Designing a nanobody against ribosomal protein L7ae

An arginine at the very end of the target chain marks one edge of this site, which also takes in a strand and a helix bearing charged side chains. The target is the 50S ribosomal protein L7ae from Bacillota. All structures and outcomes here are computed predictions, not assay results.

Target sequence: MSKIGAYVGLAQRSGSVLYGEDIICEKKNLAKVVLVSSTATDKYKERILKKMSCPVYIVDGLGEALHREGVNAIAITNDNLAKAVVGVLR

Starting nanobody: QVQLQESGGGLVQTGGSLRLSCKASGRTSGILIMAWSRQAPGKQREFVASILSIGGRTYYSGSVKGRFTVSRDNAKETVYLQMNDLKPEDSAVYYCAANPYYPGPKYIGEDAYWGRGTQVTVSS

The predicted pose of the binder on its target:
Amino acid sequence: MSKIGAYVGLAQRSGSVLYGEDIICEKKNLAKVVLVSSTATDKYKERILKKMSCPVYIVDGLGEALHREGVNAIAITNDNLAKAVVGVLR
Amino acid sequence: QVQLQESGGGLVQTGGSLRLSCKASGRTSGILIMAWSRQAPGKQREFVASILSIGGRTYYSGSVKGRFTVSRDNAKETVYLQMNDLKPEDSAVYYCAANPYYPGPKYIGEDAYWGRGTQVTVSS
């Protein structure tokens, strides 16, 4: 089980996750933390980093934590779940 | 762990220039942002400038914007602070910091690695 999997799973089940760059940027005022896949391209990472005013983490195993492939970034929109995920990443 | 070593501080007259360097060593591949802060006697440490390791985006405090330039040499794992048009108010110990995450614009973050600092003194 990934380090962030339990809390990411809880965020998914509670509807507290935004998936992908376009939605995250559109609704960035709701984002409490953004997680970007370490396997994403540098151009993708740079675009996210330039646009966000909340904390951004580059993480391994994002697809494993989400139980899905092809997602390069998520935002967690619940403050307590965001803090929990950050606590595991630290 | 990441170790940071600043250099380039010294005494300079008002209006002069200095270039600070910060060499990072150790496990540097995880660093996402490098930053400069400064602390004058009796004052709190304040943000000066930062640069992303990806894409090279820079951020500056209002007090130094237009006079200071932060840059990065990825091959040497070194970040620089070019300080022009120096004023007595710029006198401080300048600290280099590195963070494995991006804490937002003009922030350093609580888990940053810190150097030992280098003294900059600007005389009248």
């Amino acid at each position: 089980m990934s380090k962030i999997g339990a809390y990411v799973g809880l965020a998914q089940r509670s509807g507290s996750v935004l998936y992908g760059e376009d939605i995250i940027c559109e609704k960035k005022n709701l984002a409490k933390v953004v997680l970007v896949s370490s396997t994403a391209t540098d151009k993708y990472k740079e675009r996210i980093l330039k646009k966000m005013s909340c904390p951004v983490y580059i993480v391994d195993g994002l697809g494993e934590a989400l139980h899905r492939e092809g997602v390069n970034a998520i935002a967690i929109t619940n403050d307590n779940l965001a803090k929990a995920v950050v606590g595991v990443l630290r | 762990q990441v170790q940071l070593q600043e250099s380039g501080g010294g005494l300079v007259q008002t209006g002069g220039s200095l270039r600070l360097s910060c060499k990072a060593s150790g496990r540097t591949s995880g660093i996402l942002i490098m930053a400069w802060s400064r602390q004058a006697p009796g004052k709190q440490r304040e943000f000066v400038a930062s640069i992303l390791s990806i894409g090279g985006r820079t951020y500056y405090s209002g007090s130094v914007k237009g006079r200071f330039t932060v840059s990065r040499d990825n091959a040497k794992e070194t970040v620089y602070l070019q300080m022009n048009d120096l004023k007595p108010e710029d006198s401080a110990v300048y600290y280099c910091a590195a963070n494995p995450y991006y804490p937002g614009p003009k922030y350093i973050g609580e888990d940053a690695y810190w150097g030992r600092g280098t003294q900059v003194t600007v005389s009248s």

Numbering runs sequentially along each chain and follows no antibody scheme. Mutations are always in the binder, and each variant is compared with the parent sequence, the best design so far.

1. Binder R57 in CDR2 rests against target K50, and Y101 in CDR3 against target Y57. Would R57P with Y101F be a step backward? Yes, predicted binding worsens. No reliable pose emerges, though proline may distort CDR2.

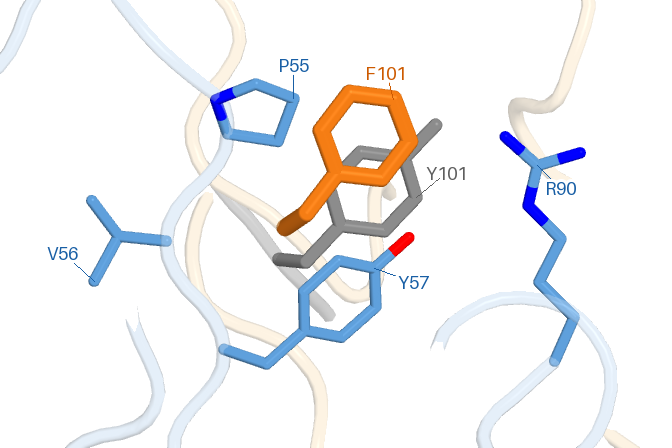
Y101F, old side chain in gray and new in orange, with target P55, V56, Y57 and R90 in blue. Each close-up shows one of several predicted models, with close polar atoms joined by dashes; only those that persist from model to model count as bonds in the text.

2. Binder Y102 contacts target L49 and V56 and hydrogen-bonds to the target backbone, while D111 forms a salt bridge with target R90. Would Y102N with D111S compromise the hold? Yes, the modelled hold weakens. The pose is uncertain, but losing a ring and a complementary charge could both hurt.

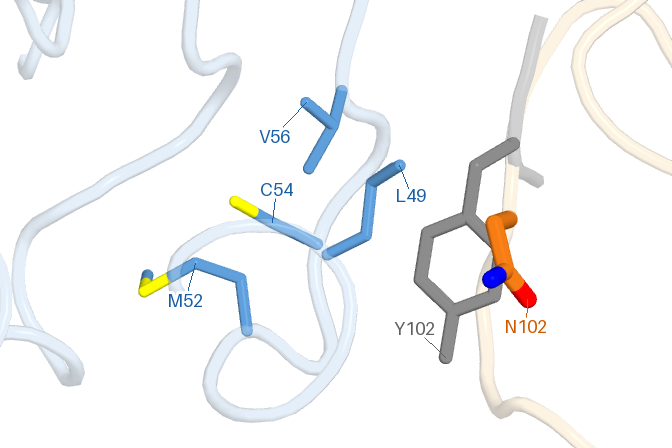
Y102N with target L49, M52, C54 and V56.

3. Will the target be bound less tightly after R57L and Y102L, which replace side chains lying against target K50, L49 and V56? Yes, less tightly, the prediction says. No dependable structure shows why; leucine may be a poor substitute for tyrosine's ring and hydroxyl.

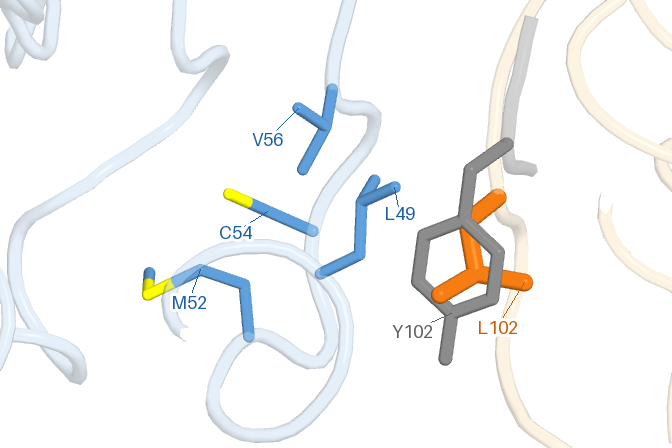
Y102L with target L49, M52, C54 and V56.

4. Neither P100 nor P103 in CDR3 steadily touches the target. Would I regret ordering P100L with P103K? No, predicted binding improves, and this becomes the parent sequence. L100 grazes target Y57, L89 and R90, and K103 lies against target P55, although binder R57 and Y102 lose some contacts. Added surface or a freer backbone could explain the gain.

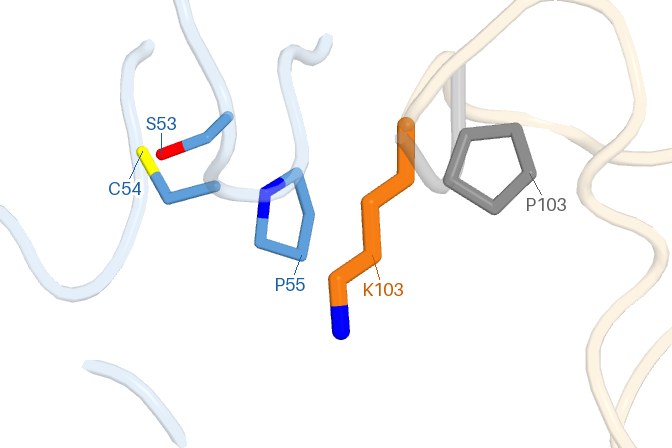
P103K with target S53, C54 and P55.

5. Binder L100 brushes target Y57, Y101 covers target P55 and Y57, and Y102 meets target L49. How is binding affected by L100I, Y101W and Y102K? Very negatively, in the model. No convincing pose remains, perhaps because three adjacent changes spoil the loop's fit along the strand.

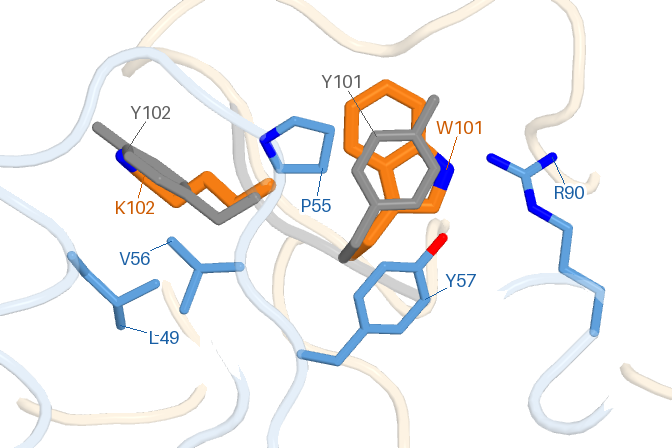
Y102K and Y101W with target L49, P55, V56, Y57 and R90.

6. Would Y102L, K103W and D111M, at positions touching target L49, P55 and R90 respectively, be a step backward? Yes, a large predicted one. The binder cannot be placed reliably, but methionine's inability to form a salt bridge with target R90 may contribute.

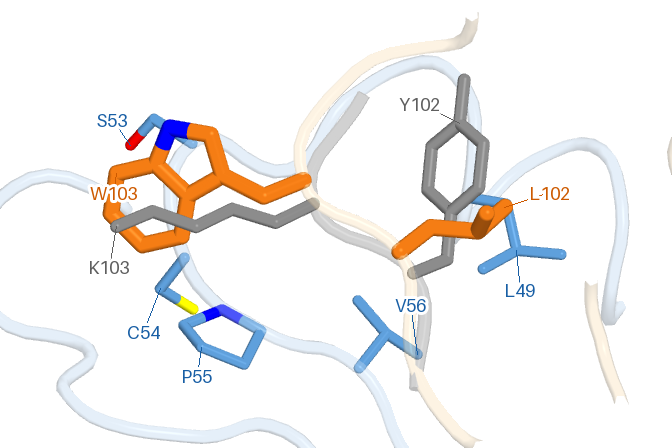
Y102L and K103W with target L49, S53, C54, P55 and V56.

7. Binder G55 skims target E46, while Y101 and Y102 cover target P55, Y57 and L49. Would G55M, Y101G and Y102K compromise the hold? Yes, it is expected to loosen. M55 and G101 make only glancing contacts, while K102 still meets target L49 and keeps the backbone hydrogen bond to target V56. Losing the ring at 101 is one plausible cost.

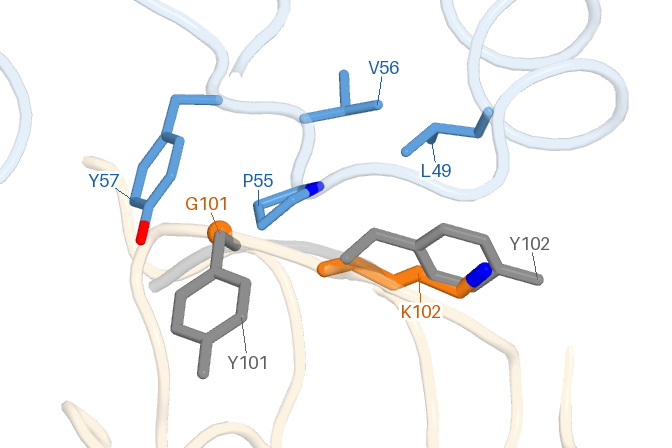
Y102K and Y101G with target L49, P55, V56 and Y57.

8. Binder L100 lightly touches target Y57, L89 and R90, K103 meets target P55, and G104 has no steady partner. Will the target be bound less tightly after L100P, K103R and G104P? Yes, far less tightly, as computed. No trustworthy pose appears; the prolines may force CDR3 into an unsuitable shape.

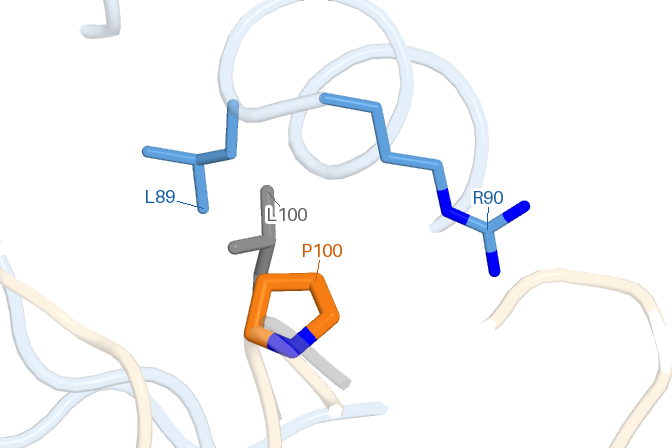
L100P with target L89 and R90.

9. Would I regret ordering L100P and K103R with N99E, at a position lacking steady target contact? Probably, as predicted binding gets much worse. The pose is unresolved, so it is only a guess that the new acid unsettles the base of CDR3.

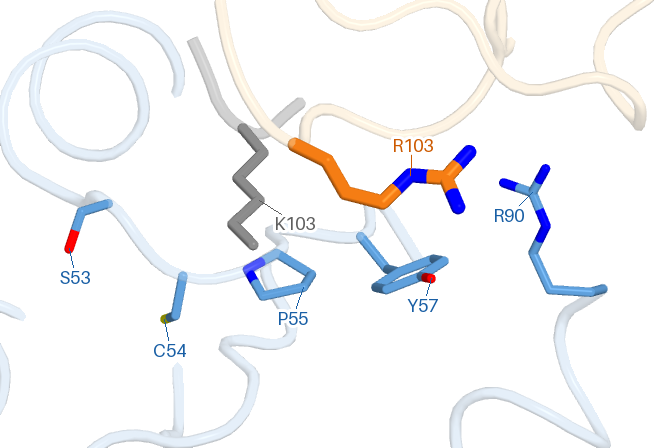
K103R with target S53, C54, P55, Y57 and R90.

10. Binder K106 also has no lasting target contact. How is binding affected by L100P and K103R with K106R? Negatively, by prediction. P100 only grazes target Y57, R103 still meets target P55, and R106 finds no partner. Three losing variants share L100P and K103R, which casts suspicion on the pair without separating them.

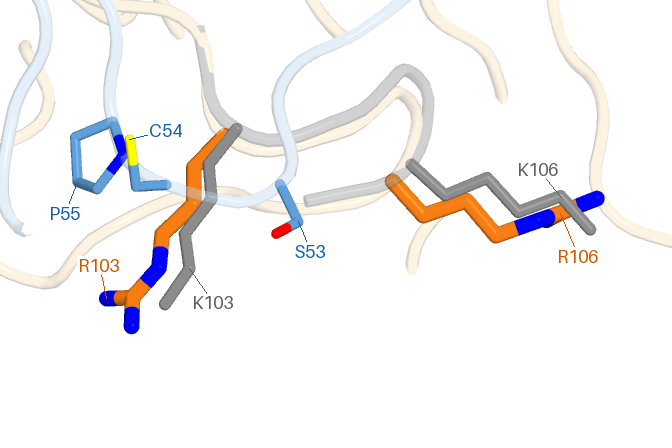
K103R and K106R with target S53, C54 and P55.

11. Binder G55 only just reaches target E46, and I33 and K106 make no steady contact. Would I33V, G55S and K106Y be a step backward? No, a large predicted step forward, and all three enter the parent sequence. S55 hydrogen-bonds to target E46, and binder R57 gains a salt bridge to it, though CDR2 loses some packing. Satisfying that carboxylate is the likeliest reason, but V33 and Y106, still without target contacts, could help indirectly.

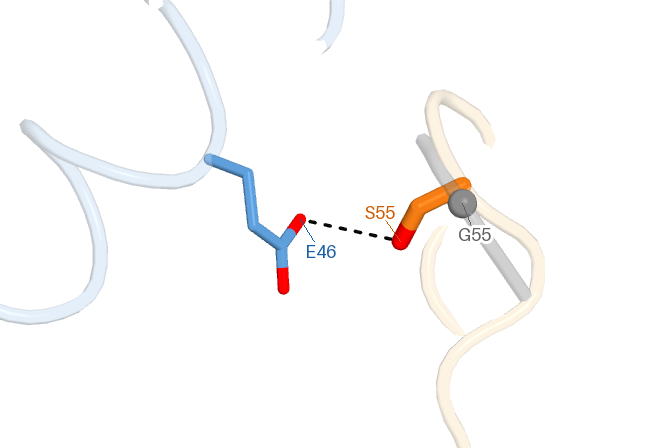
G55S with target E46.

12. L32 in CDR1 leans on target I58, and binder Y102 on target L49. Would L32T with Y102G compromise the hold? Yes, severely, in the model. No credible pose is found, plausibly because both mutations strip away hydrophobic surface.

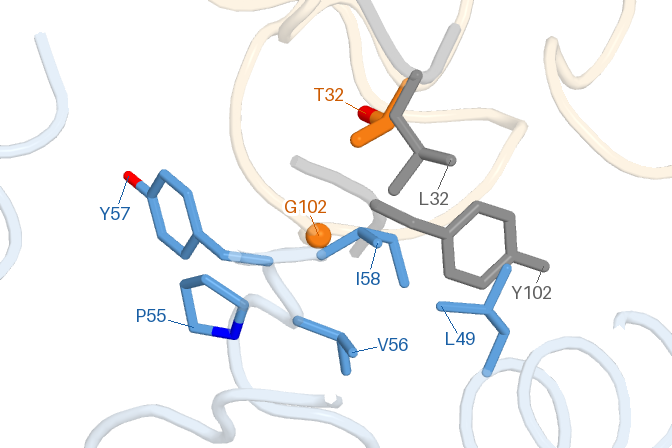
Y102G and L32T, laid onto the parent's pose, with target L49, P55, V56, Y57 and I58.

13. Binder S55 hydrogen-bonds to target E46, and K103 rests on target P55. Will the target be bound less tightly after S55N and K103T? Yes, predicted binding falls sharply. N55 and T103 keep those same interactions, so the contacts do not explain the loss.

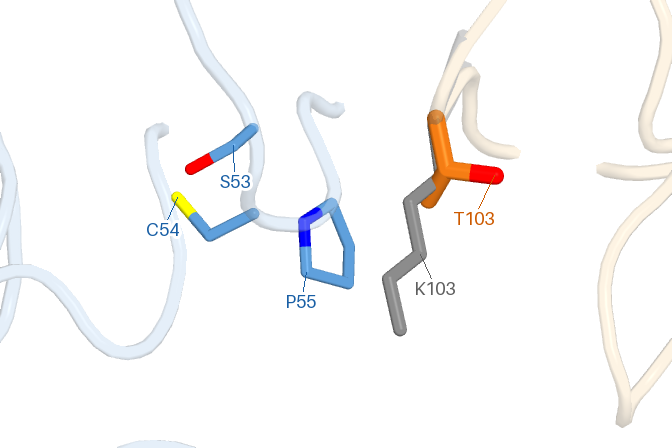
K103T with target S53, C54 and P55.

14. Binder G30 and N99 lack steady contacts, while Y101 lies against target P55 and Y57. Would I regret ordering G30S, N99L and Y101F? No, computed binding improves, and all three join the parent sequence. F101 keeps the same partners, suggesting the hydroxyl is dispensable. S30 and L99 stay off the target, and binder L52 regains contact with target L49. No single mutation can take the credit.

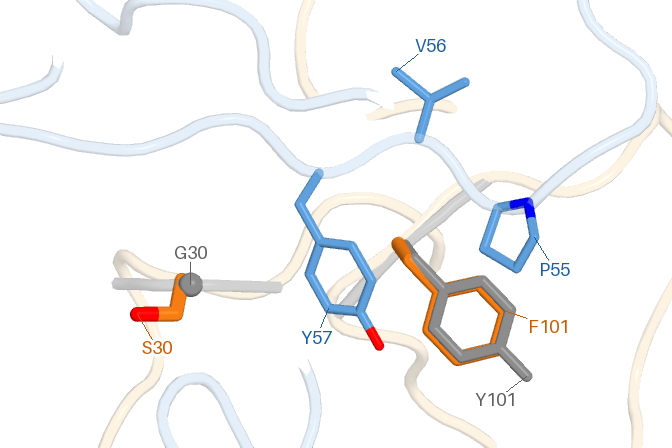
Y101F and G30S with target P55, V56 and Y57.

15. How is binding affected by L32A and F101Y, where the leucine touches target I58 and the ring touches target P55 and Y57? Very negatively, as modelled. Y101 retains its partners, but A32 loses contact and CDR2 packing thins. Alanine is probably too short, though the restored hydroxyl may also cost something.

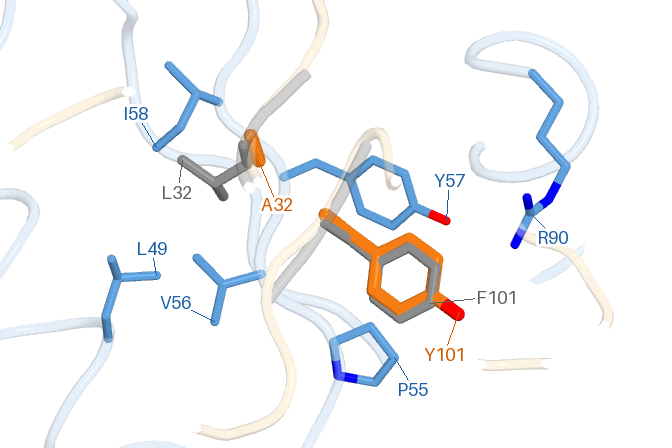
F101Y and L32A with target L49, P55, V56, Y57, I58 and R90.

16. Binder S55 bonds to target E46, while F101 and K103 share target P55. Would S55G, F101Y and K103V be a step backward? Yes, predicted binding worsens greatly. Y101 and V103 still reach that proline, but target E46 loses its hydrogen bond and its salt bridge with binder R57, again suggesting that this polar cluster matters.

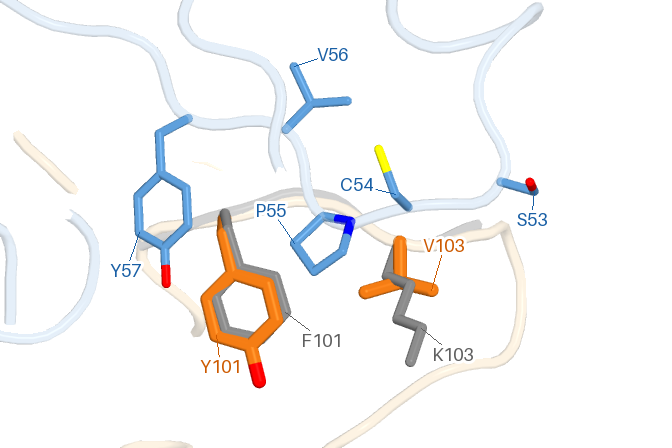
F101Y and K103V with target S53, C54, P55, V56 and Y57.

17. Would S55M, F101T and Y102V, at positions engaging target E46, Y57 and L49 respectively, compromise the hold? Yes, the expected hold is far weaker. M55 touches target E46 without a hydrogen bond, and V102 only skims target L49 and loses the backbone pairing with target V56. T101 keeps its packing and bonds to that valine's backbone, apparently without making up the difference.

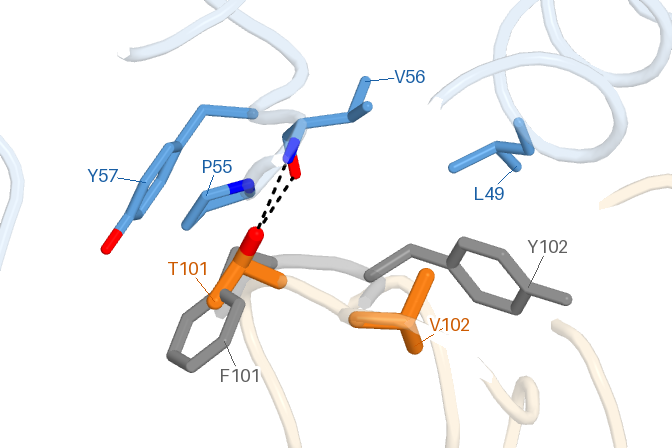
F101T and Y102V with target L49, P55, V56 and Y57.

The best design is variant 14, predicted to bind far better than the start, with a confidently modelled interface. It carries G30S, I33V, G55S, N99L, P100L, Y101F, P103K and K106Y.

Final sequence: QVQLQESGGGLVQTGGSLRLSCKASGRTSSILVMAWSRQAPGKQREFVASILSISGRTYYSGSVKGRFTVSRDNAKETVYLQMNDLKPEDSAVYYCAALLFYKGPYYIGEDAYWGRGTQVTVSS

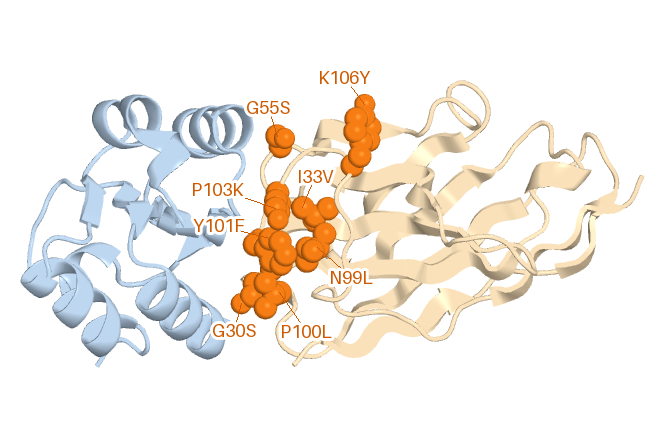
The final complex, target in pale blue and binder in pale orange, with side chains that differ from the start as orange spheres.

What does this target want from a binder? Every variant combines mutations, so individual roles are inferred. Along the strand and beside it, the predictions favor substantial hydrophobic side chains: leucine at 32 against target I58, phenylalanine at 101 against target P55 and Y57, and tyrosine at 102 against target L49, with its backbone paired to target V56. Leucine at 100 and lysine at 103 suit the flanks of that pair of rings.

At the helix, they favor binder L52 and I54 for packing, with a small hydrogen-bond donor, S55, and a positive charge, R57, facing target E46. Binder R27 and D111 hold the target's terminal R90 through hydrogen bonds involving backbone atoms. The predictions argue against shortening L32, replacing Y102, removing the ring at 101, putting proline at 57, 100 or 104, or leaving target E46 without polar partners.